Interviewer: Which surface does this minibinder cover on its target, a CbtA family toxin from a Morganella toxin-antitoxin system?

The target sequence is: MNNTAVPASPAAVWQTQLTYLLQQHYGLTLNDTEFSDERVIEACLSRGMSLCEALNAFAEKYALVRTDRRNNGITEPSHSITATDILRARKATGLTVHRRTHTTSRYTSV

The starting binder is: SYVDLERVFDAAERFAREEGIEAENIALLTEIPLRGGRSILAFAYIDSDEPEDWLPYKAVFDGENFTFERISPEEAARILEQQ

Predicted complex (target, then binder):
Amino acid sequence: MNNTAVPASPAAVWQTQLTYLLQQHYGLTLNDTEFSDERVIEACLSRGMSLCEALNAFAEKYALVRTDRRNNGITEPSHSITATDILRARKATGLTVHRRTHTTSRYTSV
Amino acid sequence: SYVDLERVFDAAERFAREEGIEAENIALLTEIPLRGGRSILAFAYIDSDEPEDWLPYKAVFDGENFTFERISPEEAARILEQQ
Repeated sequence: MNNTAVPASPAAVWQTQLTYLLQQHYGLTLNDTEFSDERVIEACLSRGMSLCEALNAFAEKYALVRTDRRNNGITEPSHSITATDILRARKATGLTVHRRTHTTSRYTSV
Repeated sequence: SYVDLERVFDAAERFAREEGIEAENIALLTEIPLRGGRSILAFAYIDSDEPEDWLPYKAVFDGENFTFERISPEEAARILEQQ
């Protein structure tokens, strides 16, 4: 068990991603929602809810409107969080580890 | 019991060369450790900031070898949500 750095708890990982998703797509802060309370997130986790499901349930309950989509009058836009939104959030919040791919010459040095 | 990161990225780079995948970056999206030194990993080959352009993959580590499978963004998100 690693004891030199405290890994982020599942609730803390949720809050990092929720902070991004709420701000980017709804113009809200975590503190504008029930998710500021880690116990709410822990309850979601114990019920087996995904972050996407929990956020979309919240968005539906309060009829949230996405701030990053324009209604062009032809079709009604979805205000739900999508898989693409989740992937973007995962990368943007620093919860991913990145490595630049090497060029064809990477084996010519040390 | 996570797999060594250097080993993960080296395997993903080797796979990319074998498959002819050209990408600027590899992002490890998550790793789910399993019993017996096994793991499920979700990662993507990335050339832009637009996730619709990313090439998401699932890797299964059996304790010795990686097996790779191209997956959809929906499946990648589902793996992320298993945390």

Designer: It covers the target strand from Val97 to Arg100, the loop just after it, a helix bearing Leu87, Arg88, Arg90 and Lys91, and a patch around Ser50. The binder's first strand pairs with the target strand, while its helices and an acidic loop meet the surrounding side chains. All structures and changes in binding discussed here are computed, and none is confirmed by experiment.

Interviewer: The first step changes the binder's Glu24 to Gln, Thr30 to Tyr and Glu81 to Asn. What happens?

Designer: Predicted affinity falls. Position 24 loses its backbone hydrogen bonds to target Thr101, Tyr30 finds no lasting partner, and Asn81 rests against target Ser50 without the hydrogen bond that glutamate makes. Any of these could contribute, and the starting design stays.

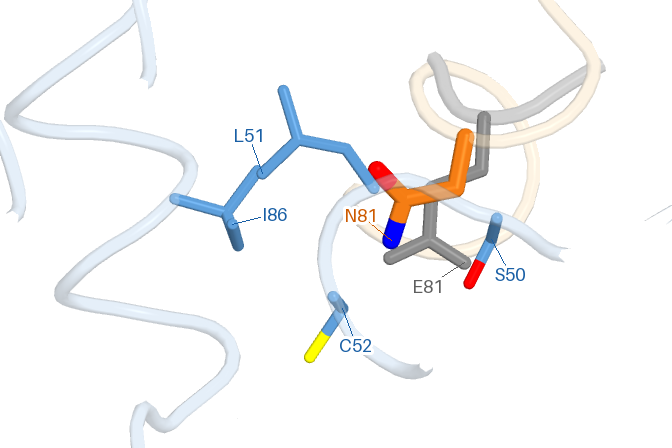
Glu81 to Asn near target Ser50 and Leu51, with the old side chain gray, the new one orange and target residues blue. Only one of the repeated predictions is pictured each time, with dashes for its possible hydrogen bonds; the text follows the consensus of the predictions, so the two can differ.

Interviewer: What about Phe9 to Tyr, in the binder's first helix?

Designer: Predicted binding is weaker. Phenylalanine lies against target Val97, His98 and Arg99. Tyrosine adds a hydrogen bond to the Val97 backbone but gives up the His98 contact and a backbone hydrogen bond to Arg99. Accommodating the hydroxyl may pull the ring out of a better position.

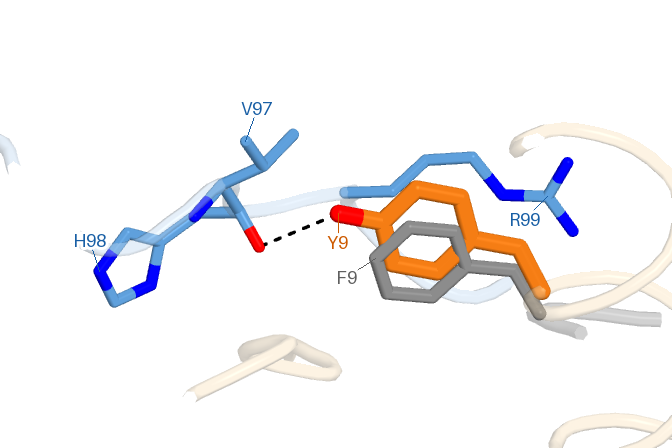
Phe9 to Tyr beside target Val97, His98 and Arg99.

Interviewer: And Ala27 to Thr, Trp54 to Val and Glu81 to Phe together?

Designer: That design is inferior by the score. Thr27 gains a hydrogen bond to target His98, and Phe81 trades target Ser50 for Leu51 and Ile86. In the binder's loop, however, the smaller Val54 no longer reaches target Lys91, Glu50 loses its salt bridge to target Arg88, and Pro51 comes away from the target helix. The loop's losses may outweigh the gains.

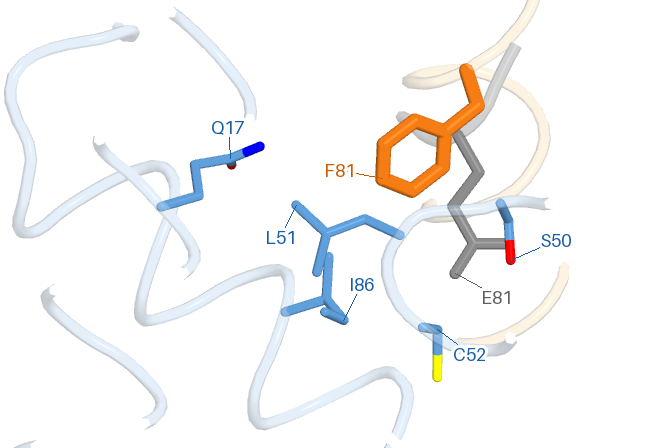
Glu81 to Phe among target Ser50, Leu51 and Ile86.

Interviewer: How do Asp10 to Arg, Ala27 to Lys and Glu50 to Tyr fare?

Designer: Predicted affinity falls sharply, and the binder cannot be placed reliably. The original Asp10 and Glu50 form salt bridges with target Arg99 and Arg88. Removing those acids while adding positive charge plausibly suits this basic surface poorly, though no single mutation can be blamed.

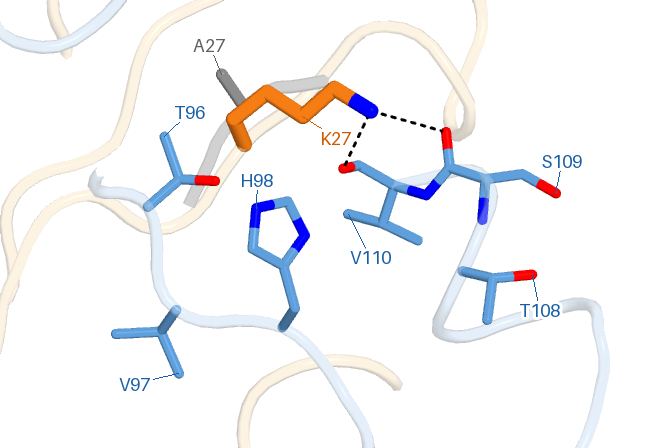
Ala27 to Lys near target Thr96, Val97 and His98.

Interviewer: What does Leu29 to Ile do in the binder's first strand?

Designer: Predicted affinity rises. The residue keeps its backbone hydrogen bond to target Arg90 and now touches target Leu87. Binder Glu52 and Ala76 also gain contact with target Thr84 and Leu87, respectively. Isoleucine branches closer to the backbone, which may seat this design better against the helix. It becomes the best design so far.

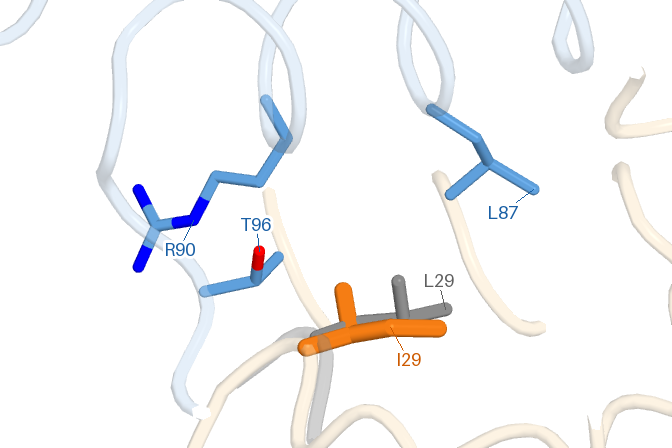
Leu29 to Ile beside target Leu87 and Arg90.

Interviewer: With Ile29 in place, what follows from Glu13 to Asp, Glu24 to Asp and Ala27 to Leu?

Designer: Predicted binding is much weaker, and the binder shifts. Position 13 switches its salt bridge from target Arg99 to Arg100, and the backbone at 24 pairs with Arg100 instead of Thr101. Leu27 touches target Lys91, while binder Phe9 leaves Val97 and Arg99 for Thr96. The strand pairing appears to slip by a residue.

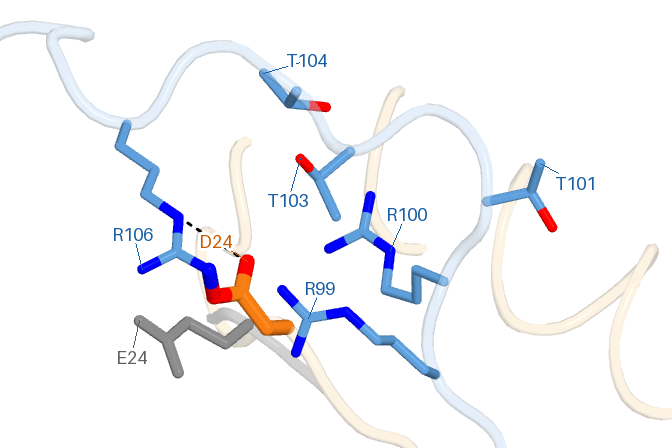
Glu24 to Asp near target Arg99, Arg100 and Thr101.

Interviewer: And Glu13 to Asp alone?

Designer: It is predicted to bind worse. From the binder's first helix, glutamate reaches target Arg99, Thr101 and His102. Aspartate, a carbon shorter, pairs with Arg100 instead, and binder Phe9 is displaced as before. In this background, that mutation is enough to shift the pose.

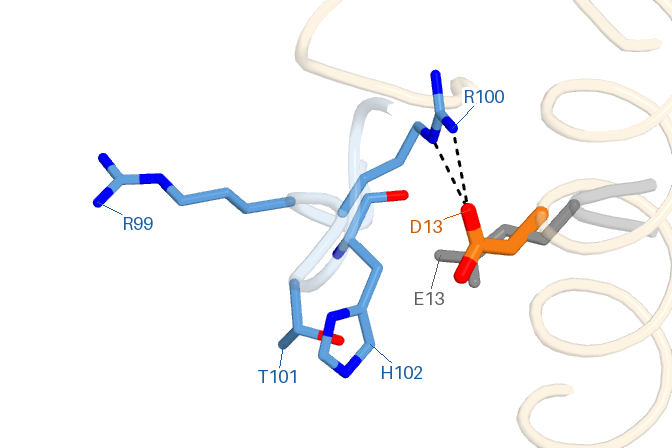
Glu13 to Asp beside target Arg99, Arg100 and His102.

Interviewer: Suppose Glu13 to Asp comes with just Ala27 to Leu.

Designer: Predicted binding is stronger, and both mutations carry forward. Asp13 keeps the salt bridge to target Arg99 and stays against Thr101 and His102. Where Ala27 touches only target His98, leucine spans Lys91, Thr96 and His98. Leu27 is the sole difference from the previous step, so its bulk probably holds the strand in register. Likewise, the earlier three-mutation variant differs from this one only by Asp24, which implicates that residue in its slip.

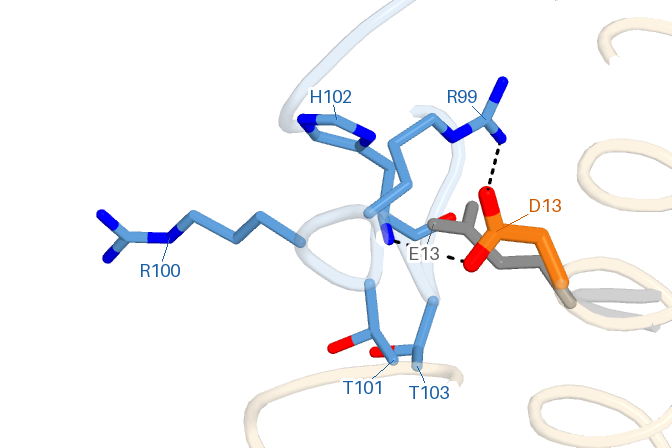
Glu13 to Asp with target Arg99, Thr101 and His102.

Interviewer: What if binder Ile29 now goes back to Leu?

Designer: Predicted affinity falls steeply. Locally little seems amiss, since leucine still touches target Leu87 and adds contact with Arg90. Farther away, binder Phe9 and Asp10 lose target Arg99, while binder Asp13, Ile21 and Ala23 engage Arg100. That resembles the slipped arrangement, and Ile29 stays.

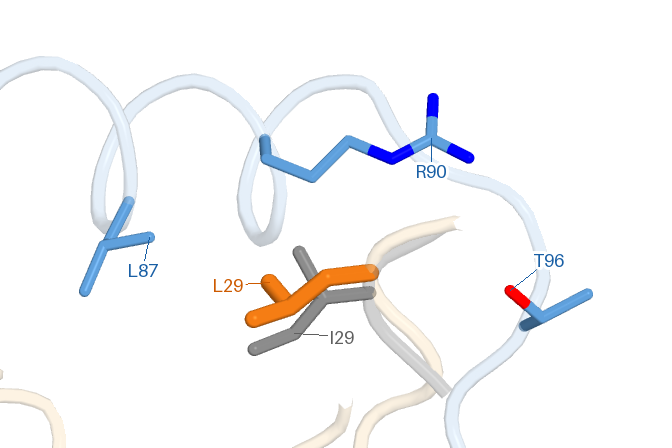
Ile29 to Leu near target Leu87, Arg90 and Thr96.

Interviewer: How about Glu31 to Gln with Glu52 to Lys?

Designer: Predicted binding is essentially unchanged, so neither is kept. Binder position 31 has no persistent contact either way. Lys52 loses the salt bridge to target Arg88 and only grazes Thr84, and binder Asp10 loses its bridge to target Arg99. Those ion pairs seem dispensable here.

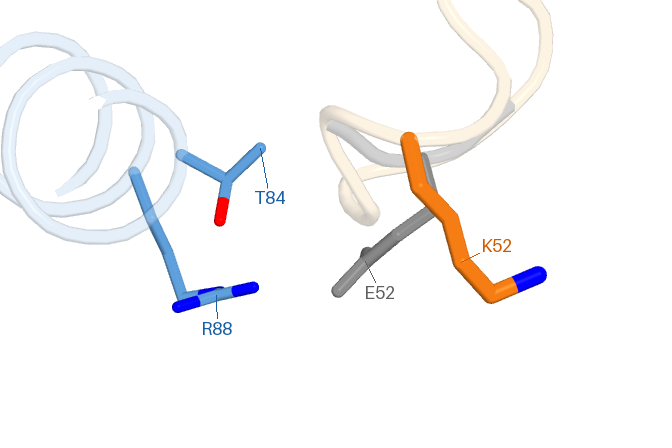
Glu52 to Lys beside target Thr84 and Arg88.

Interviewer: What comes of Leu28 to Lys, in the binder's first strand?

Designer: It is far inferior by the score. Its backbone pairs with target Thr96 instead of Val97, and binder Asp13 and Asn25 lose hydrogen bonds farther along. Although the pairing runs through the backbone, the side chain seems to matter, perhaps because leucine suits the nonpolar Val97 better than a charged lysine does.

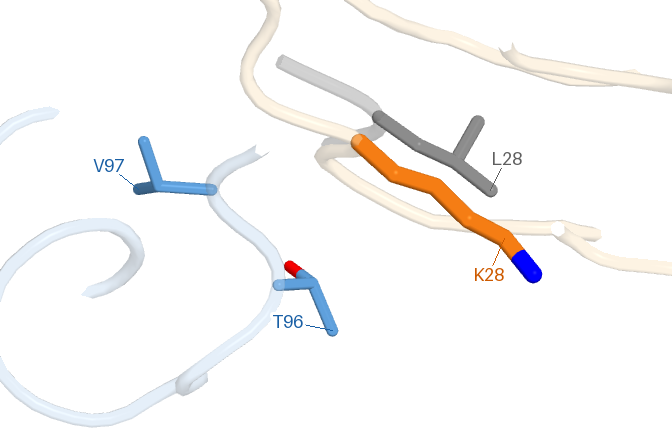
Leu28 to Lys next to target Thr96 and Val97.

Interviewer: The next step combines Glu24 to Arg, Ile29 to Leu and Glu81 to Asp. What is the result?

Designer: It is predicted to bind better and becomes the best design so far. Arg24 preserves the backbone bonds to target Thr101. Leu29 exchanges contact with target Leu87 for a backbone hydrogen bond to Arg90, and Asp81, in the second helix, gains one to the backbone of target Leu51. Binder Asn25 and Thr30 add hydrogen bonds to target His98 and Arg90, though binder Asp10 loses its salt bridge. Since Leu29 alone is strongly unfavorable, Arg24, Asp81 or both apparently change what that position tolerates.

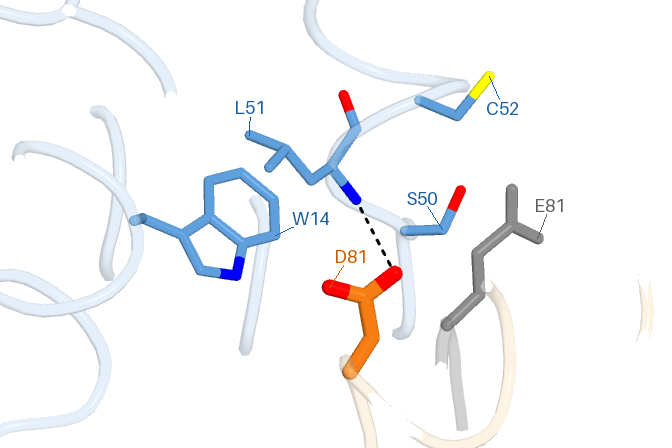
Glu81 to Asp among target Trp14, Ser50, Leu51 and Cys52.

Interviewer: From there, what do Leu27 to Asp and Pro51 to Arg do?

Designer: Predicted affinity falls. Asp27 makes a salt bridge with target Lys91 and hydrogen bonds with Thr96 and His98. But Arg51 only brushes target Arg88, whereas proline nestles against Thr84, Leu87 and Arg88, and binder Asp49 and Glu50 lose their salt bridges. The cost could lie in disturbing the loop, partly burying an acid, or both.

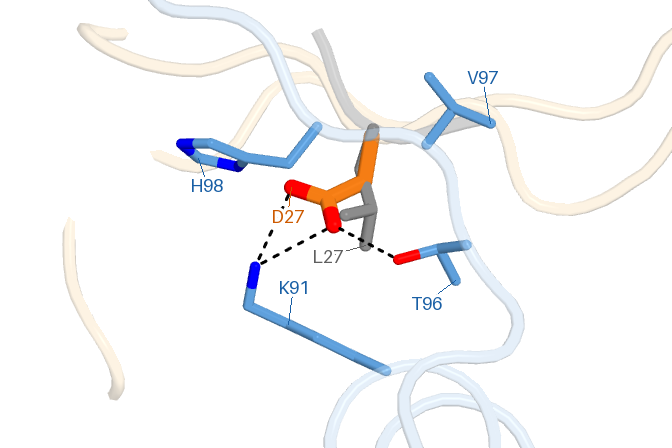
Leu27 to Asp beside target Lys91, Thr96 and His98.

Interviewer: And Ile46 to Gln, in the binder's second strand?

Designer: Predicted binding is weaker. Both residues merely skim target Lys91 and His98, and elsewhere binder Ala76 loses contact with target Leu87. The local contacts do not explain the result.

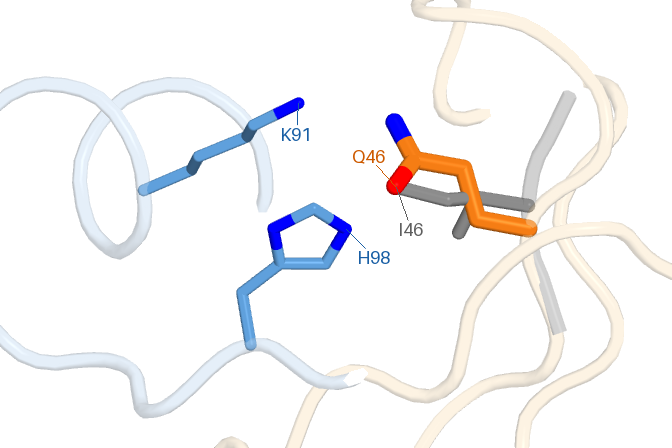
Ile46 to Gln near target Lys91 and His98.

Interviewer: What happens with Asp81 to Ile?

Designer: The design is predicted to bind far worse, with no trustworthy arrangement of the complex. Aspartate sits against target Ser50 and Leu51 and hydrogen bonds to the Leu51 backbone. An isoleucine side chain cannot make that bond, which suggests that a polar anchor matters here.

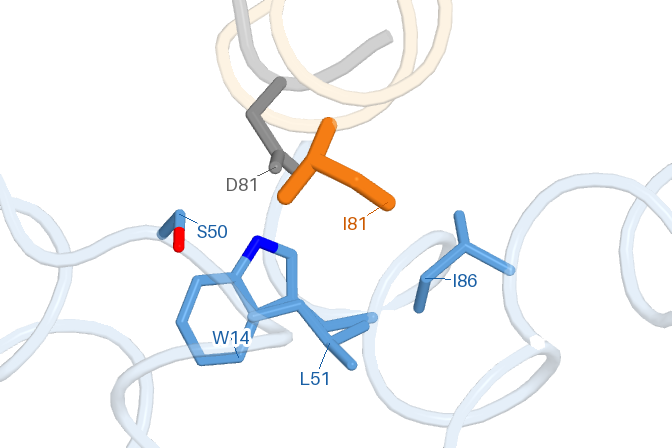
Asp81 to Ile among target Trp14, Ser50, Leu51 and Ile86.

Interviewer: How does Ala23 to Phe do alongside Thr30 to Tyr?

Designer: Predicted affinity falls a long way. Phe23 leans on target Thr101 but loses alanine's backbone hydrogen bond to it, and Tyr30 loses threonine's bond to target Arg90. Binder Asp13 also lets go of target His102. Large rings may fit poorly at the ends of this strand, but their effects cannot be separated.

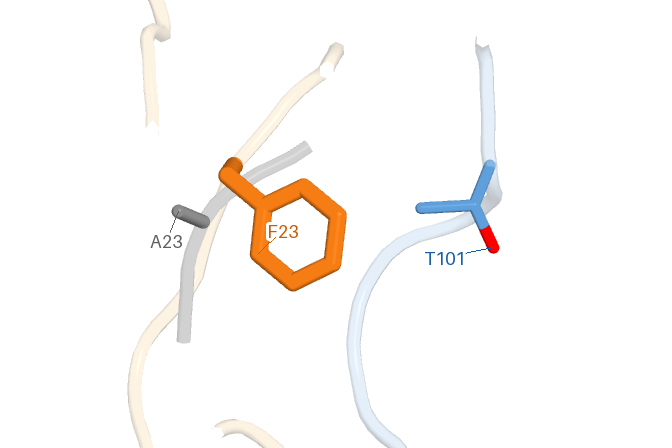
Ala23 to Phe beside target Thr101.

Interviewer: And Leu29 to Tyr?

Designer: Predicted binding is much weaker. Tyrosine touches target Leu87, but the backbone hydrogen bond to target Arg90 disappears, as does the bond from neighboring Thr30. Binder Glu52 also loses target Thr84. The ring may be too large to let the strand settle against the helix.

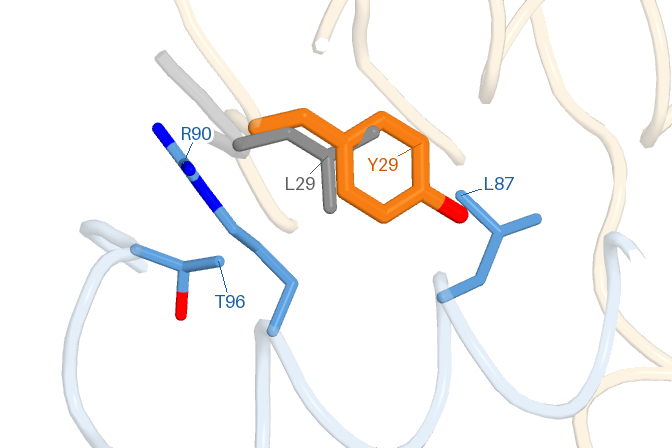
Leu29 to Tyr near target Leu87, Arg90 and Thr96.

Interviewer: Which design is best overall?

Designer: The one carrying Glu13 to Asp, Glu24 to Arg, Ala27 to Leu and Glu81 to Asp, with position 29 back at leucine. It is predicted to bind far better than the start, and its interface is modelled with confidence.

Its sequence is: SYVDLERVFDAADRFAREEGIEARNILLLTEIPLRGGRSILAFAYIDSDEPEDWLPYKAVFDGENFTFERISPEEAARILDQQ

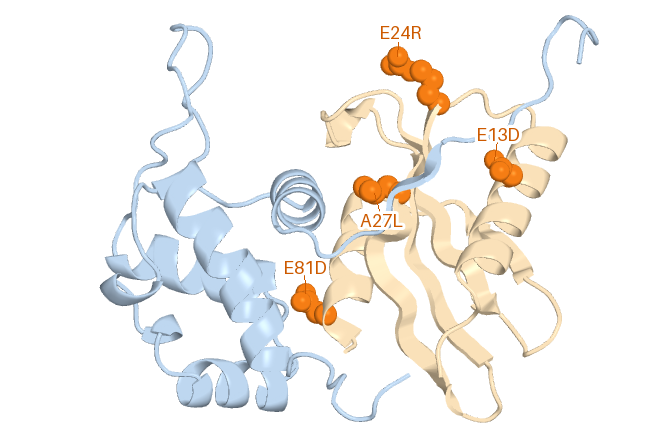
The whole final complex, with the target pale blue, the binder pale orange and side chains that differ from the start as orange spheres.

Interviewer: So what does this target want from a binder?

Designer: The predictions favor a strand held in register, with the backbones of binder residues 24, 26 and 28 paired to target Thr101, Arg99 and Val97. They favor leucine at 27 across target Lys91, Thr96 and His98, and Leu28 and Phe9 against target Val97. Binder Asp13 suits the Thr101 and His102 loop when Leu27 accompanies it, and position 29 takes leucine or isoleucine depending on the rest of the design.

Along the target helix, they favor a small polar Thr30 for Arg90, and a loop in which Pro51 and Trp54 cover Leu87 while Asp49 and Glu50 meet Lys91 and Arg88. At binder position 81, a short acid suits the backbone of target Leu51.

They disfavor tyrosine at binder positions 9 and 29, aspartate at 24, lysine at 28, glutamine at 46 and isoleucine at 81. Combinations that put rings at 23 and 30, or that cost Glu50 its salt bridge, also fare poorly. Above all, a new local contact does not improve predicted binding when the strand pairing slips along with it.